The target was an EthD domain-containing protein from Leotiomycetes.

Target sequence: MPALITLLYPAVEFDLDYYLNSHMKLVQEKWGKSGLRSWSVTKLDPSSGNIAQCSLVWDSVEAFQNAVTSEVGASVMADIANYTKGKPSTIVGEIVGTS

Starting minibinder sequence: NEEEEEEEERERRRILKIIERFIRKVTKLYRRIKKRKANDDRERKLRILRRIIRILRKLKKDPNNPRAMEYPLDFLMLIYQMLNQ

Predicted starting complex, target first:
Amino acid sequence: MPALITLLYPAVEFDLDYYLNSHMKLVQEKWGKSGLRSWSVTKLDPSSGNIAQCSLVWDSVEAFQNAVTSEVGASVMADIANYTKGKPSTIVGEIVGTS
Amino acid sequence: NEEEEEEEERERRRILKIIERFIRKVTKLYRRIKKRKANDDRERKLRILRRIIRILRKLKKDPNNPRAMEYPLDFLMLIYQMLNQ
Repeated sequence: MPALITLLYPAVEFDLDYYLNSHMKLVQEKWGKSGLRSWSVTKLDPSSGNIAQCSLVWDSVEAFQNAVTSEVGASVMADIANYTKGKPSTIVGEIVGTS
Repeated sequence: NEEEEEEEERERRRILKIIERFIRKVTKLYRRIKKRKANDDRERKLRILRRIIRILRKLKKDPNNPRAMEYPLDFLMLIYQMLNQ
């Protein structure tokens, strides 16, 4: 069952240009053949206290778990400090309906 | 300066203690799951938990920027929680 991983980045120093032009390219390079289907990045209205959201669709929750704990994922995790000083909130779910 | 260096070292020691406690939690979960009847799901979970322990040990040995260490740690804790159901 496909999984949706949602990251919410707080409105604390966030470099959107680096995120899109460097971090997400790294994400695609490292995880694109490991079950990552698609991603989208949303610039949020700051009223929520968050400035950006990333939505990642994976083949499954298991594929996500495997990718995050794999050797290829280490560089993705290490890169987070390069674009934010905040701690993102991560929400994991299974997609049970689409249009 | 020396105040910044002392605070950074205090934060490094704090993170290292969190990692040590987390290794113990992951090891306990590994042992509990290993007692279950063998199947593909059990083997997948055990493999992921072994990987988490390896990553945590590497972070413990090479504690660079303490703030940057929290990002991988947070994701590993999330995975641990998902397997600890």

All structures and effects on binding below were predicted from modelled interfaces, and none was measured.

## Variant 1

The change p.Tyr71His, in the binder's third helix, ranked higher than the starting design. Tyrosine had packed against target Ile80, Ala81 and Pro88 and hydrogen-bonded to the backbone of Thr84 and Gly86. Histidine kept Ile80 and Ala81, traded Pro88 for Lys87 and gave up the hydrogen bonds. Nearby, binder Pro72 reached target Ala74 and Ala78, and binder Leu76 reached target Thr69, so the smaller ring may have let the helix settle closer. This variant became the template.

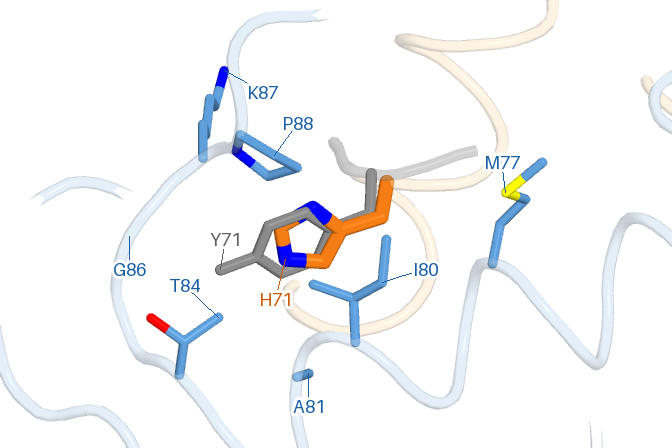
The change p.Tyr71His near target Ile80, Ala81 and Lys87, with the old side chain gray, the new one orange and target residues blue. Dashes in these pictures mark polar contacts in a single prediction; only those that persist from model to model count as bonds in the text.

## Variant 2

Together, p.Arg51His, p.Lys58Val and p.Leu76His ranked far lower than the template, which was retained. The model could not place this binder reliably. Arg51 in its second helix and Leu76 in its third had both rested on target Thr69, while Lys58 had formed a salt bridge with target Glu71. Losing that charge pair or putting a polar ring in place of leucine could have hurt, but the effects were not separable.

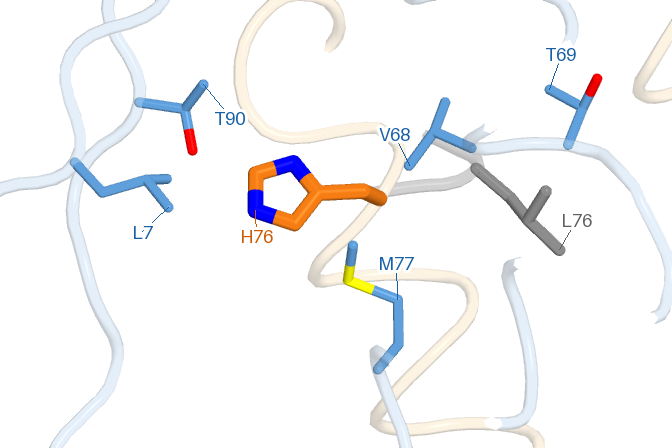
The binder change p.Leu76His near target Val68, Thr69 and Met77.

## Variant 3

With p.Met77Ile, the ranking was essentially unchanged. Neither methionine nor isoleucine at this third-helix position touched the target consistently, which probably explained the indifference. The template kept methionine.

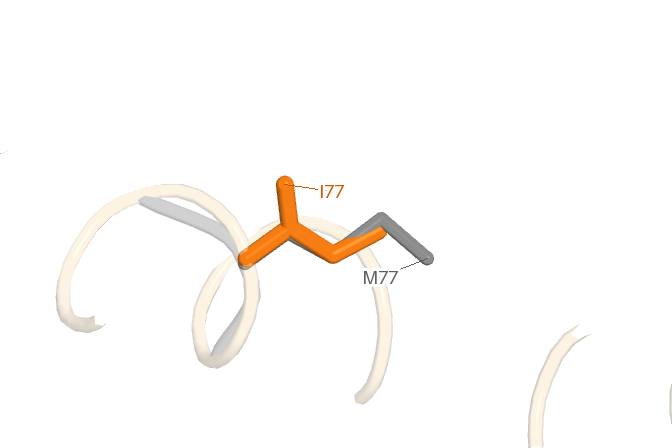
The binder change p.Met77Ile, with no target residue close enough to draw.

## Variant 4

A variant carrying p.Arg44His, p.Arg51Gln and p.Met82Gln was about as likely to bind as the template, by the model. His44 reproduced arginine's packing on target Glu62 and its hydrogen bond to Gln65. Gln51 stayed against target Thr69 and added a hydrogen bond to it. Gln82 replaced methionine's packing on target Gln65 and Val92 with a hydrogen bond to Gln65. Polar gains may have offset lost nonpolar contact, and none of the changes was kept.

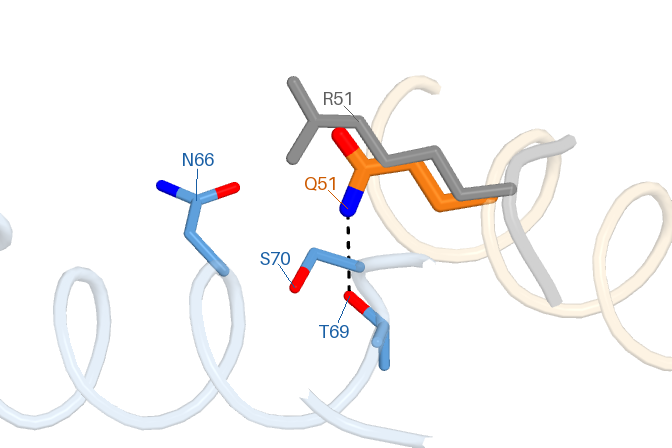
The binder change p.Arg51Gln beside target Asn66, Thr69 and Ser70.

## Variant 5

The change p.Phe75Met ranked level with the template. In the third helix, phenylalanine had lain against target Leu7, Met77, Ile80 and Thr90. Methionine held on to Met77 and Thr90 but exchanged the others for Phe64 and Val68. A flexible nonpolar chain apparently served this hydrophobic patch as well as an aromatic ring. Phe75 remained in the template.

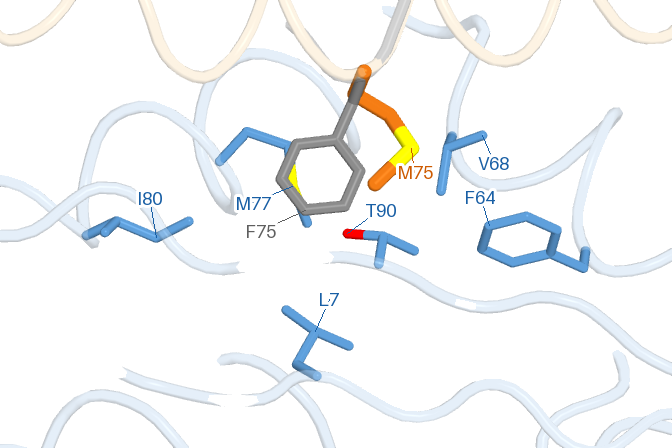
The binder change p.Phe75Met among target Leu7, Phe64, Val68, Met77, Ile80 and Thr90.

## Variant 6

Taken alone, p.Arg44His left the ranking about where it was. Like arginine, histidine at this second-helix position packed on target Glu62 and hydrogen-bonded to Gln65. A full positive charge therefore seemed unnecessary, despite the acidic neighbour. The change was not adopted.

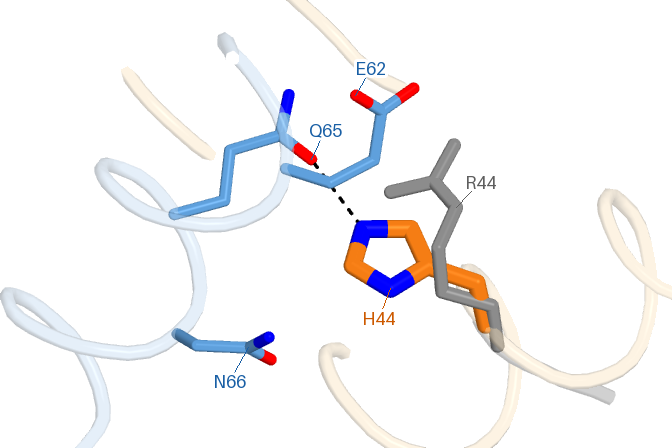
The binder change p.Arg44His near target Glu62, Gln65 and Asn66.

## Variant 7

Combining p.Arg67Lys, p.Pro72Glu and p.Phe75Lys in the third helix made binding much less likely, by the model. Lys67 only grazed target Ala81, where arginine had lacked a stable contact. Glu72 scarcely reached target Ala74 and Met77, whereas proline had packed on both and on Ala78. Lys75 touched target Val68 and Met77 and hydrogen-bonded to the Val68 backbone, but lost phenylalanine's contacts with Leu7, Ile80 and Thr90. Charges on this largely nonpolar surface were a plausible cause, although no change was isolated. The template stood.

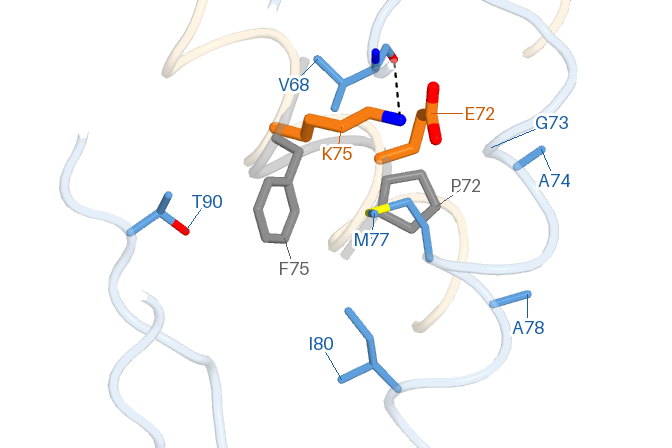
The binder changes p.Phe75Lys and p.Pro72Glu near target Val68, Ala74, Met77 and Thr90.

## Variant 8

The combination of p.Pro72Ile, p.Phe75Met and p.Leu83Ile ranked higher than the template. Ile72 covered target Ala74 and Met77, losing proline's contact with Ala78. Met75 again shifted from target Leu7 and Ile80 to Phe64 and Val68. Ile83 made no lasting contact, where leucine had brushed target Gln65. Elsewhere, binder Ile48 moved from target Thr69 to Gln65 and Asn66, and binder Arg67 gained a hydrogen bond to the backbone of target Ala81.

Since p.Phe75Met alone had been neutral, the gain presumably needed one or both of the other changes, but it could not be assigned further. All three were carried into the new template.

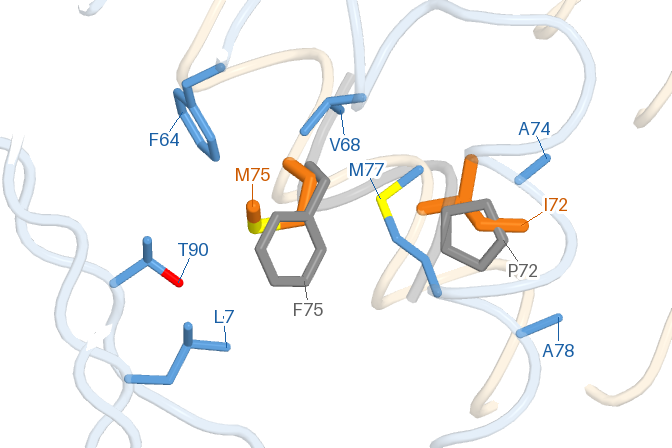
The binder changes p.Phe75Met and p.Pro72Ile near target Phe64, Val68, Ala74 and Met77.

## Variant 9

No real shift in rank followed from p.Ile33Val, p.Arg47Lys and p.Arg51Gln. Position 33 in the first helix and position 47 in the second had no persistent target contact before or after. Gln51 packed on target Thr69 as arginine had, suggesting that a long neutral side chain could do the same job. The template was left as it was.

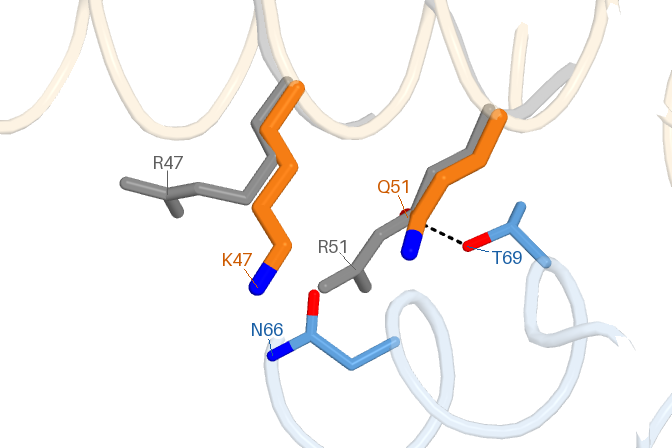
The binder changes p.Arg51Gln and p.Arg47Lys, with target Asn66 and Thr69.

## Variant 10

On the updated template, p.Arg44His made binding neither more nor less likely, by the model. Histidine once more preserved the packing on target Glu62 and the hydrogen bond to Gln65, so either residue appeared adequate for these polar partners. Arg44 stayed.

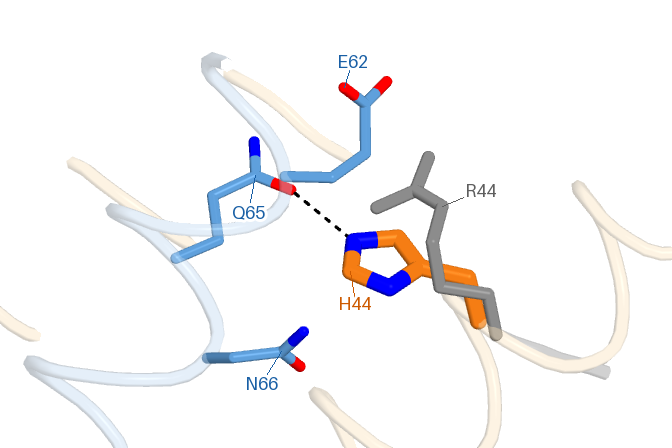
The binder change p.Arg44His beside target Glu62, Gln65 and Asn66.

## Variant 11

By itself, p.Arg47Lys ranked about the same as the template and was not kept. The change preserved the positive charge, and neither side chain engaged the target steadily, so there was little reason for a difference.

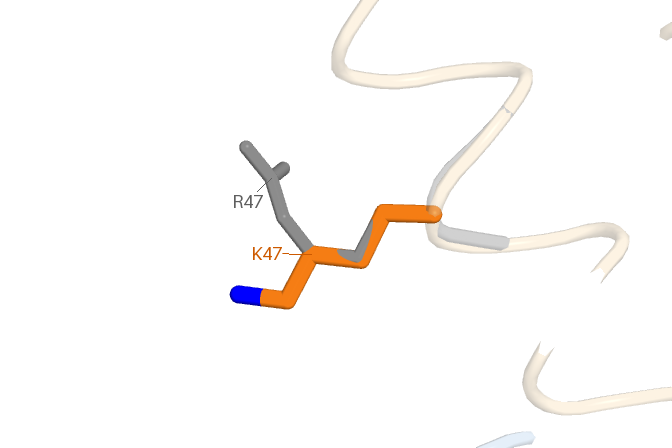
The binder change p.Arg47Lys, with no target residue near enough to show.

## Variant 12

The second-helix change p.Ile55Val ranked far lower. Isoleucine had packed against target Thr69, and with valine no dependable binding arrangement emerged. Valine is similarly branched but one carbon shorter, so the extra reach may have mattered, though that contact alone hardly explained so large a drop. The template kept Ile55.

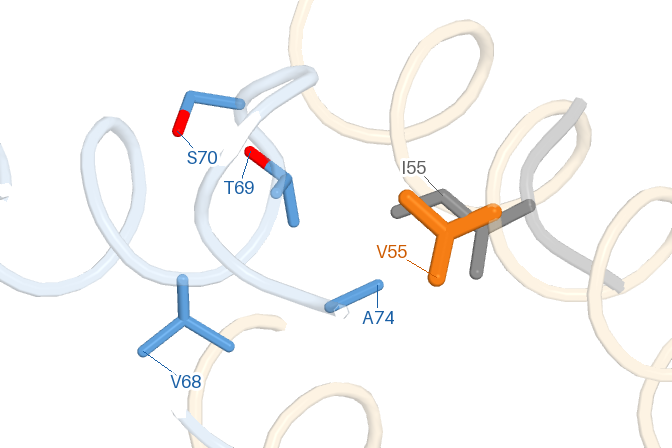
The binder change p.Ile55Val, laid onto the template's pose, near target Val68, Thr69, Ser70 and Ala74.

## Variant 13

With p.Ile48Thr, p.Arg51Ser and p.Glu70Gln, the binder was much less likely to bind, by the model. Ile48 had packed on target Gln65 and Asn66, whereas threonine only skimmed Asn66 and Thr69. Ser51 still touched target Thr69. Gln70 lay against target Lys87 but could not form glutamate's salt bridge, and binder Arg44 lost its hydrogen bond to target Gln65. Thinner packing along the second helix and the missing charge pair could each have contributed. All three changes were dropped.

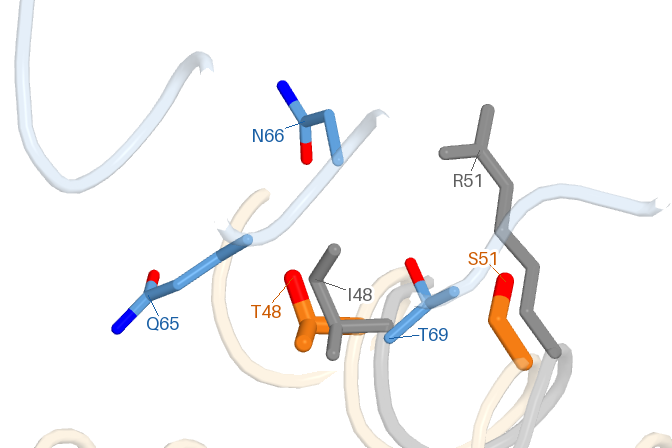
The binder changes p.Ile48Thr and p.Arg51Ser facing target Gln65, Asn66 and Thr69.

## Variant 14

Introducing p.Ala68Tyr into the third helix lowered the ranking. Alanine had sat against target Ala78, and tyrosine added contact with target Met77. However, binder Ile72 lost target Ala74, and the hydrogen bond from binder Arg67 moved from the backbone of target Ala81 to that of Lys85. The bulky ring may have nudged the helix out of a close fit. Ala68 was retained.

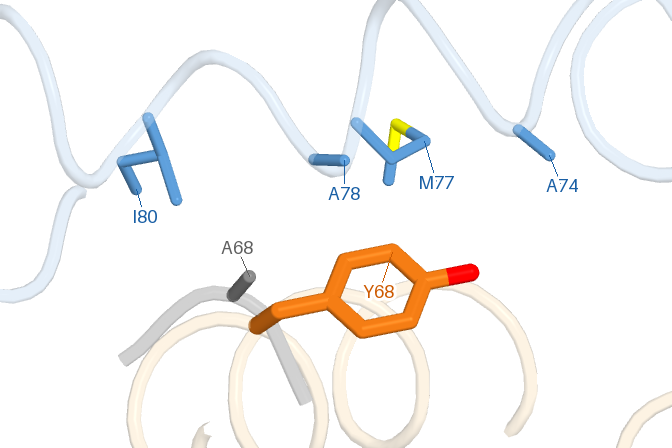
The binder change p.Ala68Tyr near target Ala74, Met77, Ala78 and Ile80.

## Variant 15

Tried on the current template, p.Met77Ile ranked no higher or lower. Binder position 77 again had no regular target contact with either side chain, and small contact shifts around it had no evident net effect. The change was set aside.

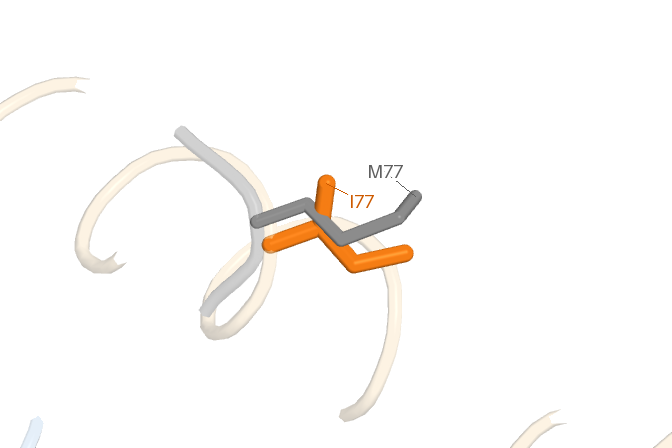
The binder change p.Met77Ile, with no target residue within drawing range.

## Variant 16

The change p.Met75Ile made binding less likely, by the model. Isoleucine kept methionine's contacts with target Val68, Met77 and Thr90 but missed Phe64, which binder Met82 also lost. Phenylalanine and methionine had performed alike here, and both extend farther than isoleucine. The patch thus seemed to need reach as well as nonpolar character. Met75 stayed in the template.

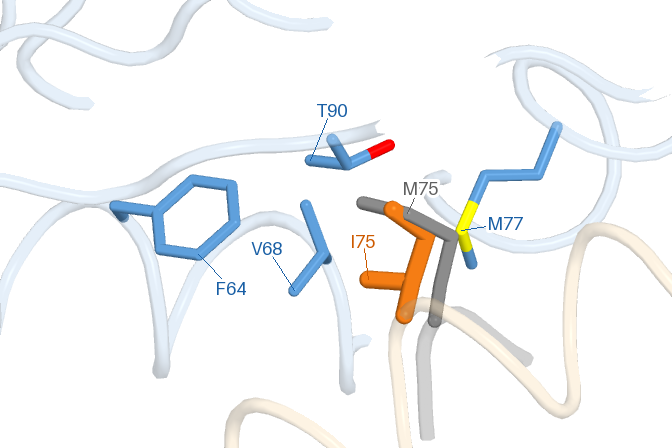
The binder change p.Met75Ile among target Phe64, Val68, Met77 and Thr90.

## Variant 17

A variant with p.Leu76Tyr ranked far below the template and was discarded. Leucine had made only light contact with target Val68 and Thr69, yet with tyrosine the model found no convincing complex. There may have been too little room for a ring with a polar group, which would also fit the earlier variant containing His76.

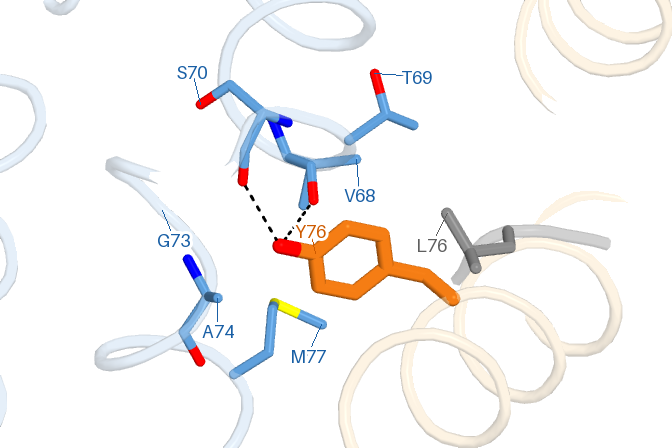
The binder change p.Leu76Tyr near target Val68, Thr69, Gly73, Ala74 and Met77.

## Variant 18

For p.Ile72Val, the ranking held roughly steady. Valine kept isoleucine's contacts with target Ala74 and Met77 and also touched Ala78. This stretch of target helix apparently accepted either branched nonpolar residue. The template kept Ile72.

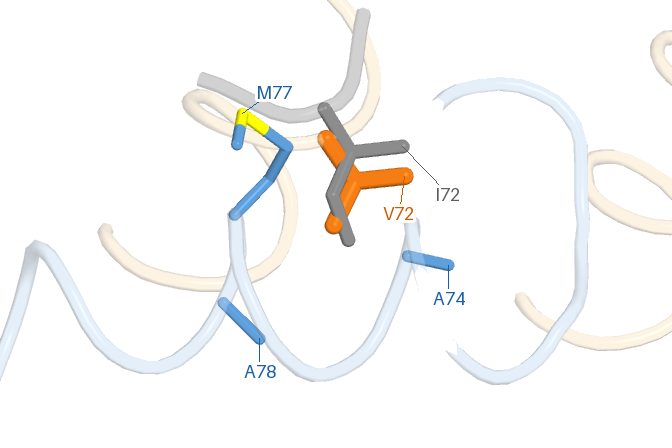
The binder change p.Ile72Val against target Ala74, Met77 and Ala78.

## Variant 19

With p.His71Val, binding became far less likely, by the model. In the template, histidine packed on target Met77 and Ile80, while the valine variant could not be positioned with confidence. Both tyrosine and histidine had supported a modelled complex, so a short, branched side chain may have lacked the reach or flat surface needed. His71 was retained.

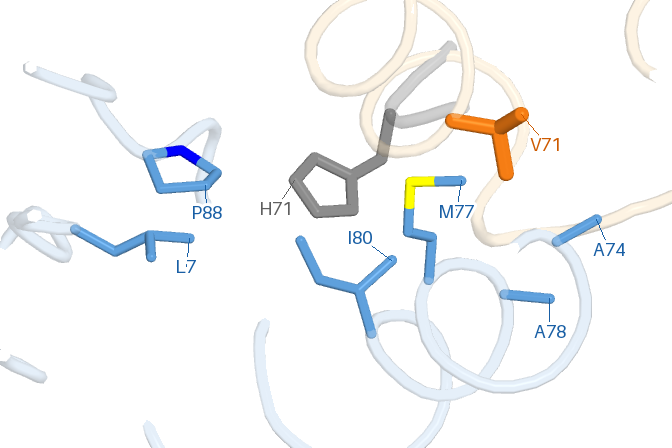
The binder change p.His71Val, laid onto the template's pose, near target Met77, Ile80 and Pro88.

## Final design

The best design overall was variant 8, carrying p.Tyr71His, p.Pro72Ile, p.Phe75Met and p.Leu83Ile. It ranked higher than the starting design, and its interface was predicted with confidence.

Final sequence: NEEEEEEEERERRRILKIIERFIRKVTKLYRRIKKRKANDDRERKLRILRRIIRILRKLKKDPNNPRAMEHILDMLMLIYQMINQ

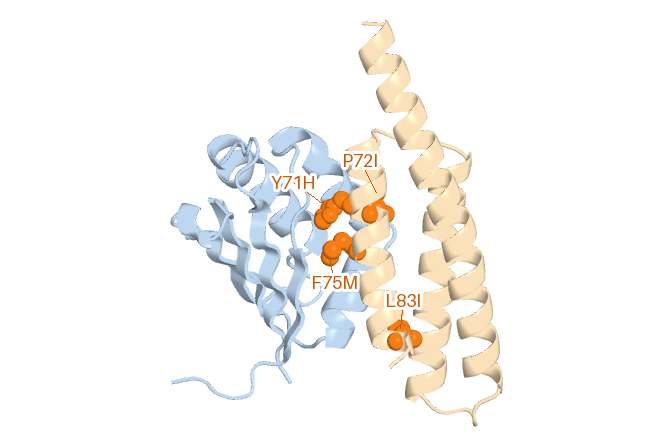
The whole final complex, with the target pale blue, the binder pale orange and side chains that differ from the start as orange spheres.

## What the predictions favored

The predictions favored a mostly nonpolar third helix laid across target Phe64, Val68, Met77, Ile80, Thr90 and Val92. On the binder, this meant a modest ring at position 71, with histidine ahead of tyrosine, isoleucine or valine at 72, and a long hydrophobic residue such as methionine or phenylalanine at 75. Alanine suited position 68 and leucine position 76. Leu78, Ile79 and Met82 completed this face, although the first two were never varied.

The binder's second helix covered the target from Glu62 to Thr69. The predictions favored isoleucine at 55 and accepted arginine or histidine at 44 and arginine or glutamine at 51. Binder Ile48 packed on target Gln65 and Asn66, and binder Glu70 and Asp74 paired with target Lys87, but none was tested alone. Positions 33, 47 and 77 tolerated conservative changes.

The predictions disfavored valine at binder positions 55 or 71, isoleucine at 75, and tyrosine at 68 or 76. On the weaker evidence of combined changes, they also argued against charges at 72 and 75, and against shrinking 48 and 51 while removing the charge at 70.